The binder covers a patch of short strands, loops and the end of a helix on the major exported protein from Alphaproteobacteria, a surface where hydrophobic side chains lie among polar and charged ones.

Target sequence: MAVSVFMKLDGIEGESTDEKHKNEIKLNSCSFSAHNSSAYNNSSKTVSKGQAMMADIAFTKEADKTSVALFKACASGKVIPKAKISFQTNVGDDKKIDFLVYELDNVVVNNYNFSAAHDADESGSLTYAKIRQVYDQRDEKGTSTGKVEGFFDVLLNKAG

Starting binder, a nanobody: AVQLQASGGGFVQPGGSLRLSCAASGFTVSEYGVGWFRQAPGKEREFVSAILGPLGHTVYADSVKGRFTISRDNSKNTVYLQMNSLRAEDTATYYCARLRLSWHSDLGGPISNPVWGQGTQVTVSS

Predicted starting complex, target first:
């Protein structure tokens, strides 16, 4: 399955020419992780309650016109009200659909890196107050058969 | 130069109210996290409340929920803290700060690298 990844950051326009994602930022990779940690205290015979830990969303991309804007956003700590990361695939007959979407609130560019080791490659990370994930389930013909959604509020440590 | 000026502190009896103001210059308050912190003598500075960027979401420490309200006036580039039902334990120097928001606890919490304003004293006493 070939997947294209597009990032939309409020106020920062990229170079994508994709029909559904014009002027968005084309990503080479995007990763997200979460875990819960717990500890057993042998002295007290108790288990400490774990806390959900969300990693920043890490991304890689080729340098484009957003490079300066991303650097400035990272340096200033300016709050980007909303961001969206869309995962697009083909579903036959050259039809493209977004099967997974991350919607982010109160985003800050936490890291920005530039490397000319291979091509003009960049990487960065986004921290966010809320993440909402929407998976769009499709049948063999590419027709939506339903959506599965969830969210996590990082500040309140609350899932839904 | 980024500057924040807190004002509006004073003496108040328990159950009373006070409104603090944080006038900002050198940045637009609606584009950043801006928050209130307080420090009582002999204690560490603690988070009170914040208003979070252009969307205007607000967060409060548990100890002040229902009693304090944060707001802002973008035309005056000013953030306010309305403090109601004041208690003796609310006595502290109150500071406002421009925040760099980091939402992950592994980096020392959701708020890092504040730019601090000067404080204003709030004293709650009979």
């Amino acid at each position: 399955m070939a997947v294209s990844v597009f990032m939309k950051l409020d106020g920062i326009e990229g170079e994508s020419t994709d029909e559904k994602h014009k002027n968005e930022i084309k990503l080479n990779s995007c990763s997200f992780s979460a875990h819960n940690s717990s500890a057993y205290n042998n002295s007290s015979k108790t288990v400490s309650k774990g806390q959900a830990m969300m990693a920043d969303i890490a991304f890689t991309k080729e340098a484009d016109k957003t490079s300066v804007a991303l650097f400035k956003a990272c340096a200033s700590g300016k709050v980007i009200p909303k961001a969206k990361i869309s995962f697009q695939t083909n579903v036959g007959d050259d039809k493209k659909i977004d099967f997974l979407v991350y919607e982010l609130d109160n985003v800050v560019v936490n890291n920005y890196n530039f490397s000319a080791a291979h091509d003009a490659d960049e990487s960065g990370s986004l921290t966010y107050a809320k993440i909402r994930q929407v998976y769009d389930q499709r049948d063999e013909k590419g027709t939506s058969t339903g959506k599965v959604e969830g969210f996590f509020d990082v500040l309140l440590n609350k899932a839904g | 130069a980024v500057q924040l000026q807190a004002s509006g502190g004073g003496f108040v009896q328990p159950g009373g109210s006070l409104r603090l103001s944080c006038a900002a210059s050198g940045f637009t308050v609606s584009e950043y996290g801006v928050g209130w912190f307080r420090q009582a003598p002999g204690k560490e500075r603690e988070f009170v409340s914040a208003i979070l960027g252009p969307l205007g979401h607000t967060v409060y420490a548990d100890s002040v929920k229902g009693r304090f309200t944060i707001s802002r006036d973008n035309s005056k580039n000013t953030v306010y803290l309305q403090m109601n039902s004041l208690r003796a334990e609310d006595t502290a120097t109150y500071y406002c700060a421009r925040l760099r928001l980091s939402w992950h606890s592994d980096l020392g919490g959701p708020i890092s690298n504040p730019v601090w304003g000067q404080g204003t004293q709030v004293t709650v006493s009979s």

All complexes here are computed models, and all binding outcomes are predictions drawn from them, not measurements. Numbering runs sequentially along each chain, without an antibody scheme.

At the start, the nanobody's CDR1 loop lies along target residues S76 to V79, CDR2 meets V79, P81 and N106, and CDR3 reaches from C74 across to the strand carrying T127. Each mutant is made from, and compared with, the best binder so far, called the parent.

If L to H at position 52 and L to E at position 101 were made, would binding suffer?

Prediction: Yes, it would. L52 in CDR2 grazes target N106, and L101 in CDR3 lightly touches target V79, V108 and T127. The mutant has no reliable pose. Polar replacements may suit this partly hydrophobic patch poorly, but neither edit can be blamed alone.

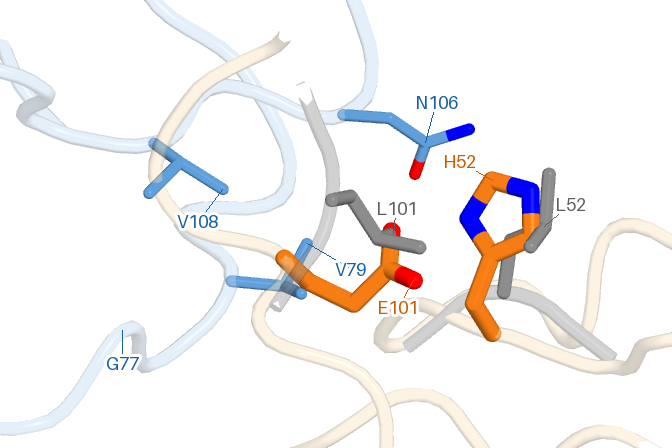
L to H at position 52 and L to E at position 101, overlaid on the parent's pose, with old side chains gray, new ones orange and target G77, V79, N106 and V108 blue. In every panel, a dashed line is a polar contact in that particular model; the text goes by what most predictions agree on, which may be fewer bonds.

Does W to L at position 103 help or harm binding?

Prediction: It harms. W103 in CDR3 rests against target N106, T127, Y128, A129 and L155, and hydrogen-bonds to the N106 backbone. Leucine is smaller and lacks the ring NH, which may explain why this mutant cannot be placed with confidence.

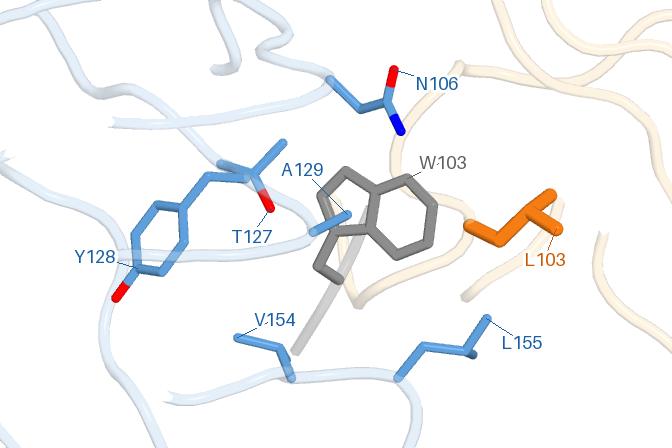
W to L at position 103, overlaid on the parent's pose near target N106, T127 and L155.

Suppose Y to K at position 32 were present. Would the nanobody become a poorer binder?

Prediction: Yes, a poorer one. Y32 in CDR1 lies against target S76, G77 and K78. Lysine gives no dependable pose, perhaps because it removes the flat ring and brings positive charge near K78.

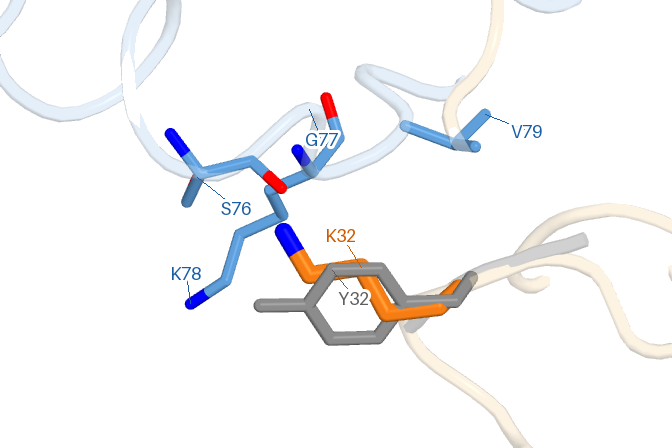
Y to K at position 32, overlaid on the parent's pose beside target S76 to V79.

What is the net effect of I to F at position 111?

Prediction: A net gain in binding, and this mutant becomes the parent. Neither side chain at this CDR3 position holds a steady contact with the target, and binder W103 loses its hydrogen bond and packing with target N106. The contacts do not explain the gain.

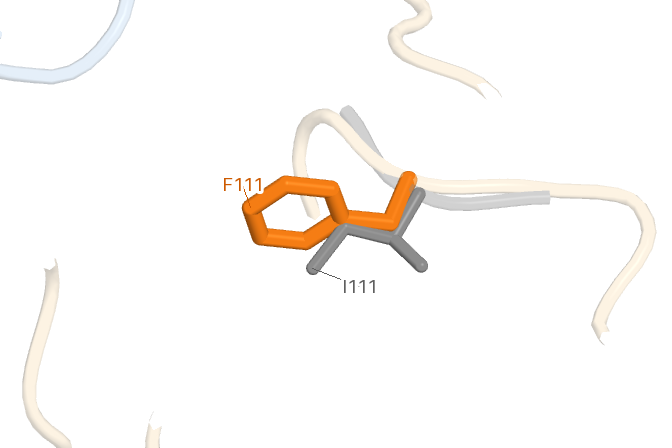
I to F at position 111, with no target residue near enough to draw.

If W to P at position 103 were made, would binding suffer?

Prediction: Yes, severely. In this parent, W103 sits against target M54, A55, T127 and V154, hydrogen-bonds to D56, and bonds through its backbone to T127. With proline, no trustworthy pose emerges. Its small ring and missing backbone NH probably cannot support that arrangement.

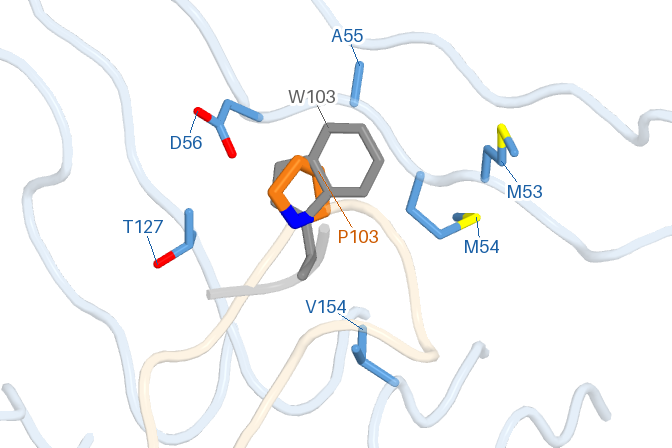
W to P at position 103, with target M54, A55, D56, T127 and V154.

Do G to I at position 33 and W to L at position 103 together help or harm binding?

Prediction: They help greatly, and both are carried forward. In CDR1, I33 packs against target V79, which glycine only brushes. L103 gives up tryptophan's hydrogen bonds but keeps its packing partners and adds target Y128, while binder P110 gains contact with target V154. Since L103 alone is unfavorable in the starting design, I33 may drive the gain, but the parent now also carries F111, and neither edit is isolated here.

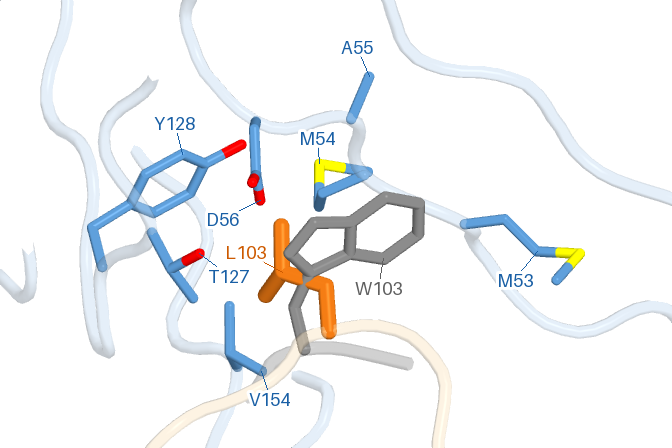
W to L at position 103, with target M54, A55, T127, Y128 and V154.

Suppose L to G at position 101 and P to V at position 110 were present. Would this be a poorer binder?

Prediction: Yes, a far poorer one. L101 now nestles against target V108, T127, Y128 and A129, with a backbone hydrogen bond to target N110. Binder P110 covers target V154 and L155. The mutant's placement is uncertain; lost packing and a floppier CDR3 could both contribute.

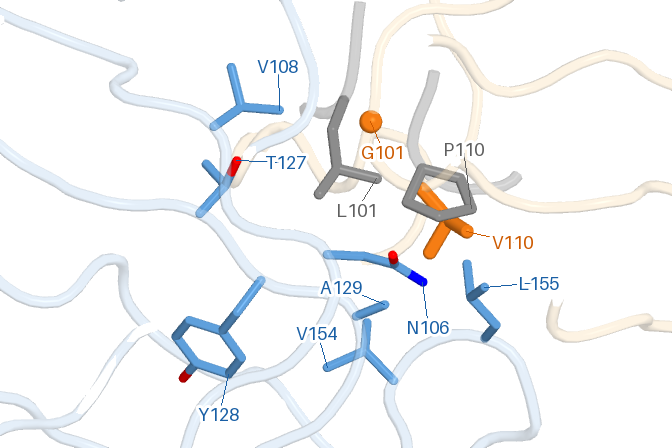
L to G at position 101 and P to V at position 110, with target V108, T127, V154 and L155.

What is the net effect of R to Q at position 100?

Prediction: A large net loss in binding. R100 in CDR3 hydrogen-bonds to target N110 and to the backbone of C74 and V109, and leans on V108. Glutamine keeps no steady contact, probably for lack of reach and hydrogen-bond donors. Binder L101 and L103 also lose some packing, though Y32 gains a bond to the target S76 backbone.

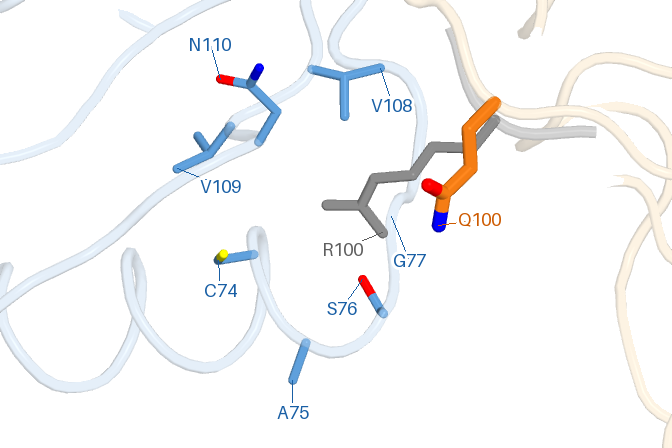
R to Q at position 100, with target C74, V108, V109 and N110.

If L to Y at position 101 were made, would binding suffer?

Prediction: Yes, badly. Leucine fits against target V108 and the T127 to A129 strand, whereas tyrosine yields no convincing pose. The space may be too tight for a long, rigid ring with a polar tip.

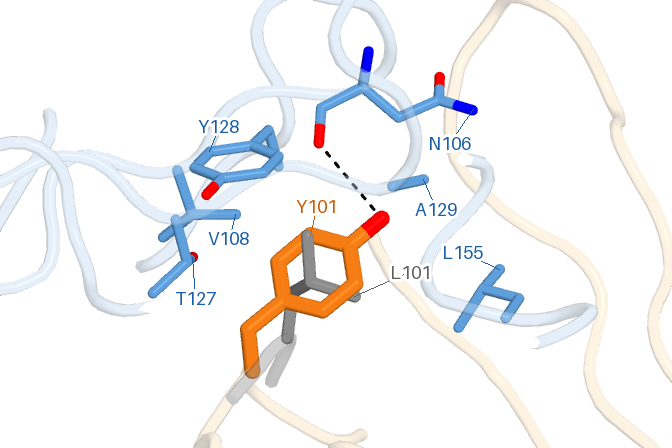
L to Y at position 101, with target V108, T127, Y128 and A129.

Does L to Y at position 55 help or harm binding?

Prediction: It harms. L55 in CDR2 rests on target P81. Tyrosine keeps that contact and also reaches target K82, so the contacts do not account for the loss. Touching more of the target is no guarantee of a better design.

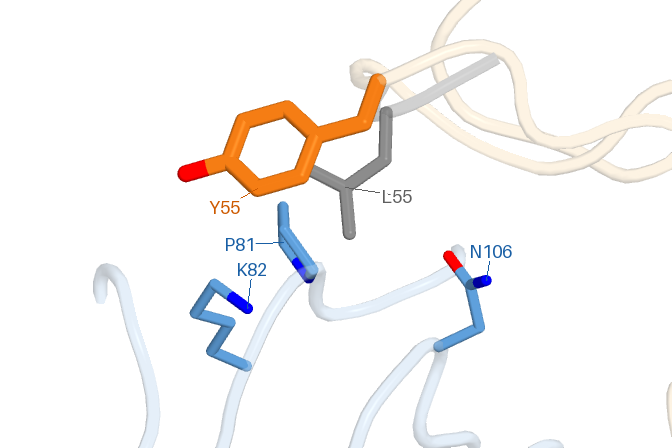
L to Y at position 55, with target P81, K82 and N106.

Suppose L to E at position 55 and S to P at position 102 were present. Would this be a poorer binder?

Prediction: Yes, a poorer one. E55 stays on target P81 and forms a salt bridge with K82, but approaches the like-charged D10. In CDR3, position 102 trades glancing contacts with target N110 and T127 for others with D56 and V154. The pose shifts: binder Y32, F47 and V59 gain contacts, while R100 loses its hold on target C74, V108 and V109. That loss may outweigh the additions.

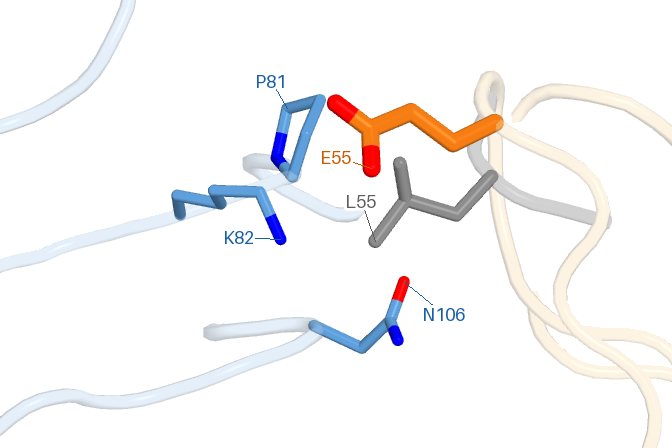
L to E at position 55, with target P81, K82 and N106.

What is the net effect of G to F at position 53?

Prediction: A large net loss in binding. G53 in CDR2 just skims target V79, and the mutant finds no reliable pose. There may be no room for a ring, or the loop may need glycine's backbone freedom.

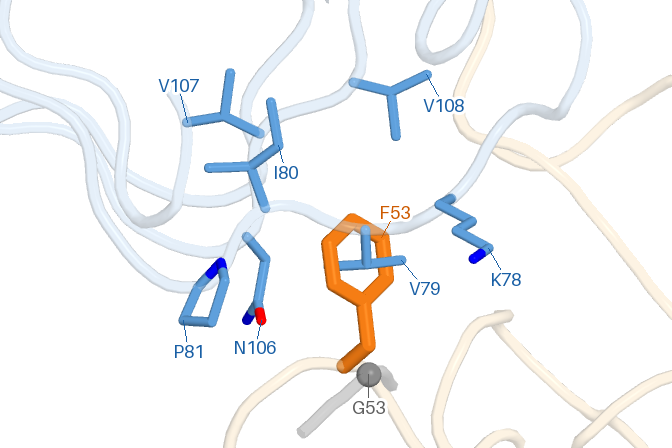
G to F at position 53, overlaid on the parent's pose near target V79, P81 and N106.

If E to R at position 31 and Y to R at position 32 were made, would binding suffer?

Prediction: Yes, greatly. E31 in CDR1 forms a salt bridge with target K78 and a backbone-to-backbone hydrogen bond with V79, while Y32 lies on target G77 and K78. The mutant cannot be confidently placed. Two arginines plausibly repel K78, although their effects are not separated.

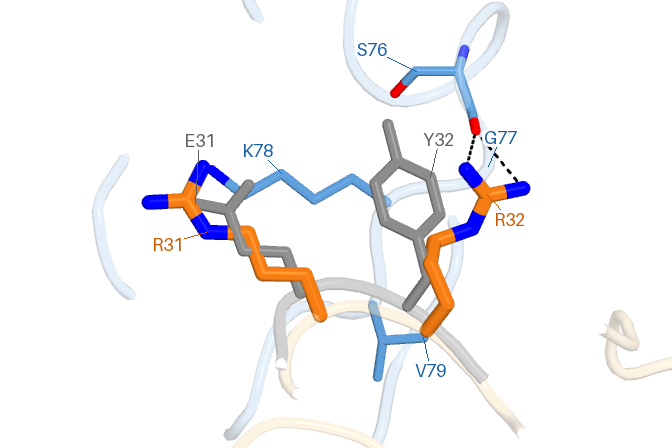
E to R at position 31 and Y to R at position 32, with target S76 to V79.

Does V to Y at position 59 help or harm binding?

Prediction: It helps, and Y59 joins the parent. V59 in CDR2 reaches only target L155, whereas tyrosine spans L155 and L156. Binder F111 also gains contact with L155. The broader side chain appears to cover this hydrophobic loop more fully.

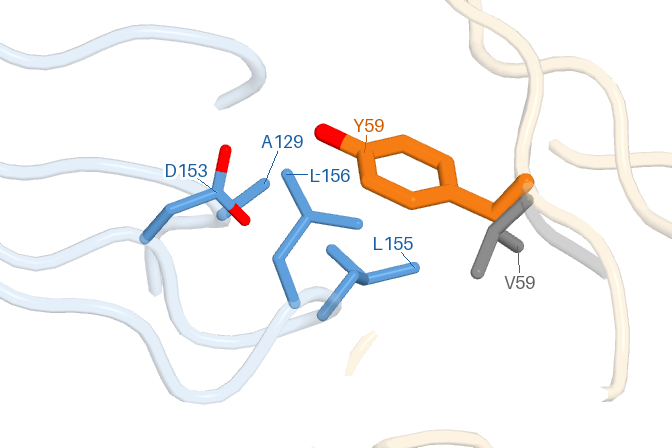
V to Y at position 59, with target A129, D153, L155 and L156.

Suppose Y to D at position 59 were present. Would this be a poorer binder?

Prediction: Yes, a much poorer one. Aspartate still touches target L155 but loses L156. Binder F111 comes off L155 and binder L103 off target D56, though Y32 picks up target S76. A short, charged side chain is probably a poor partner for two leucines, especially with target D153 nearby.

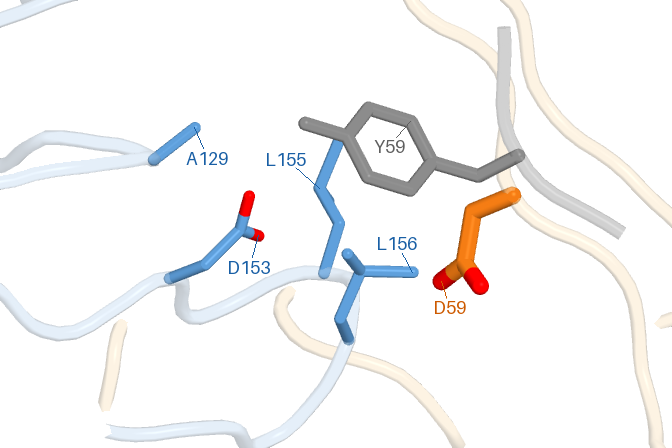
Y to D at position 59, with target A129, D153, L155 and L156.

What is the net effect of S to F at position 102 with F to Y at position 111?

Prediction: A large net loss in binding. S102 lightly touches target N110 and T127, while F102 only grazes L155. Y111 loses the packing that phenylalanine makes with L155. Binder R100 parts from target V108, and L101 loses target A129 and its bond to N110. This suggests a disturbed CDR3, for which either edit could be responsible.

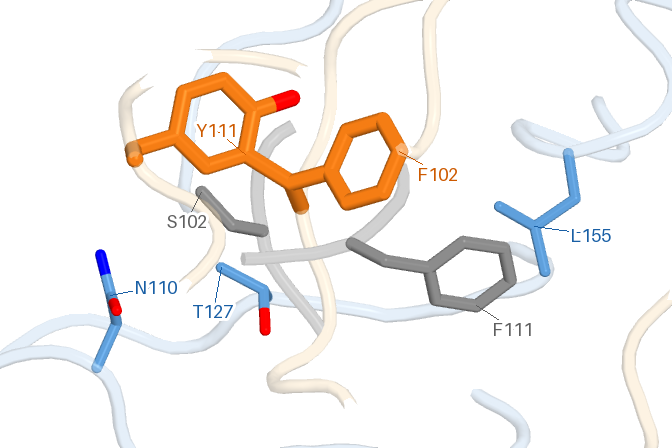
S to F at position 102 and F to Y at position 111, with target N110, T127 and L155.

The best design overall carries G to I at position 33, V to Y at position 59, W to L at position 103 and I to F at position 111. It is predicted to bind far better than the start, with a confidently modelled interface.

Final sequence: AVQLQASGGGFVQPGGSLRLSCAASGFTVSEYIVGWFRQAPGKEREFVSAILGPLGHTYYADSVKGRFTISRDNSKNTVYLQMNSLRAEDTATYYCARLRLSLHSDLGGPFSNPVWGQGTQVTVSS

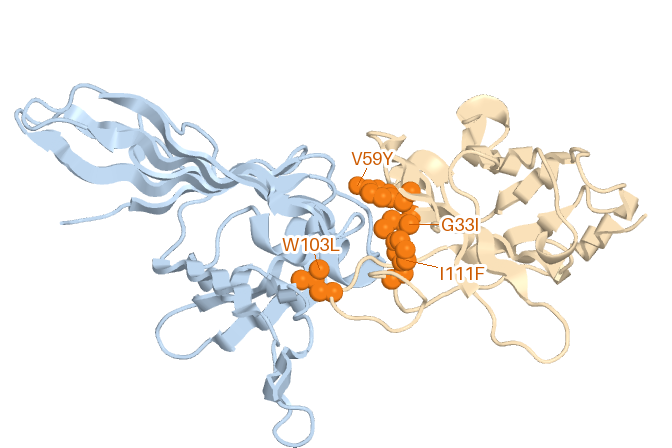
The final complex, with the target pale blue, the binder pale orange and side chains that differ from the start as orange spheres.

What does this target want from a binder?

The predictions favor well-fitted hydrophobic side chains around a few polar anchors. The anchors are binder R100, bonded to target C74, V109 and N110, and binder E31, paired with target K78 alongside the Y32 ring. For packing, they favor I33 on target V79, L55 on P81, L101 between V108 and the T127 strand, and Y59, P110 and F111 over the target's V154 to L156 loop. Position 103 suits a sizeable hydrophobic residue, with leucine favored only in the company of I33 and F111.

They argue against positive charge at binder positions 31 and 32, bulk at 53, tyrosine at 55 or 101, aspartate at 59, glutamine at 100 and proline at 103. New contacts appear to be a poor trade when they cost R100 its hydrogen bonds to the target backbone.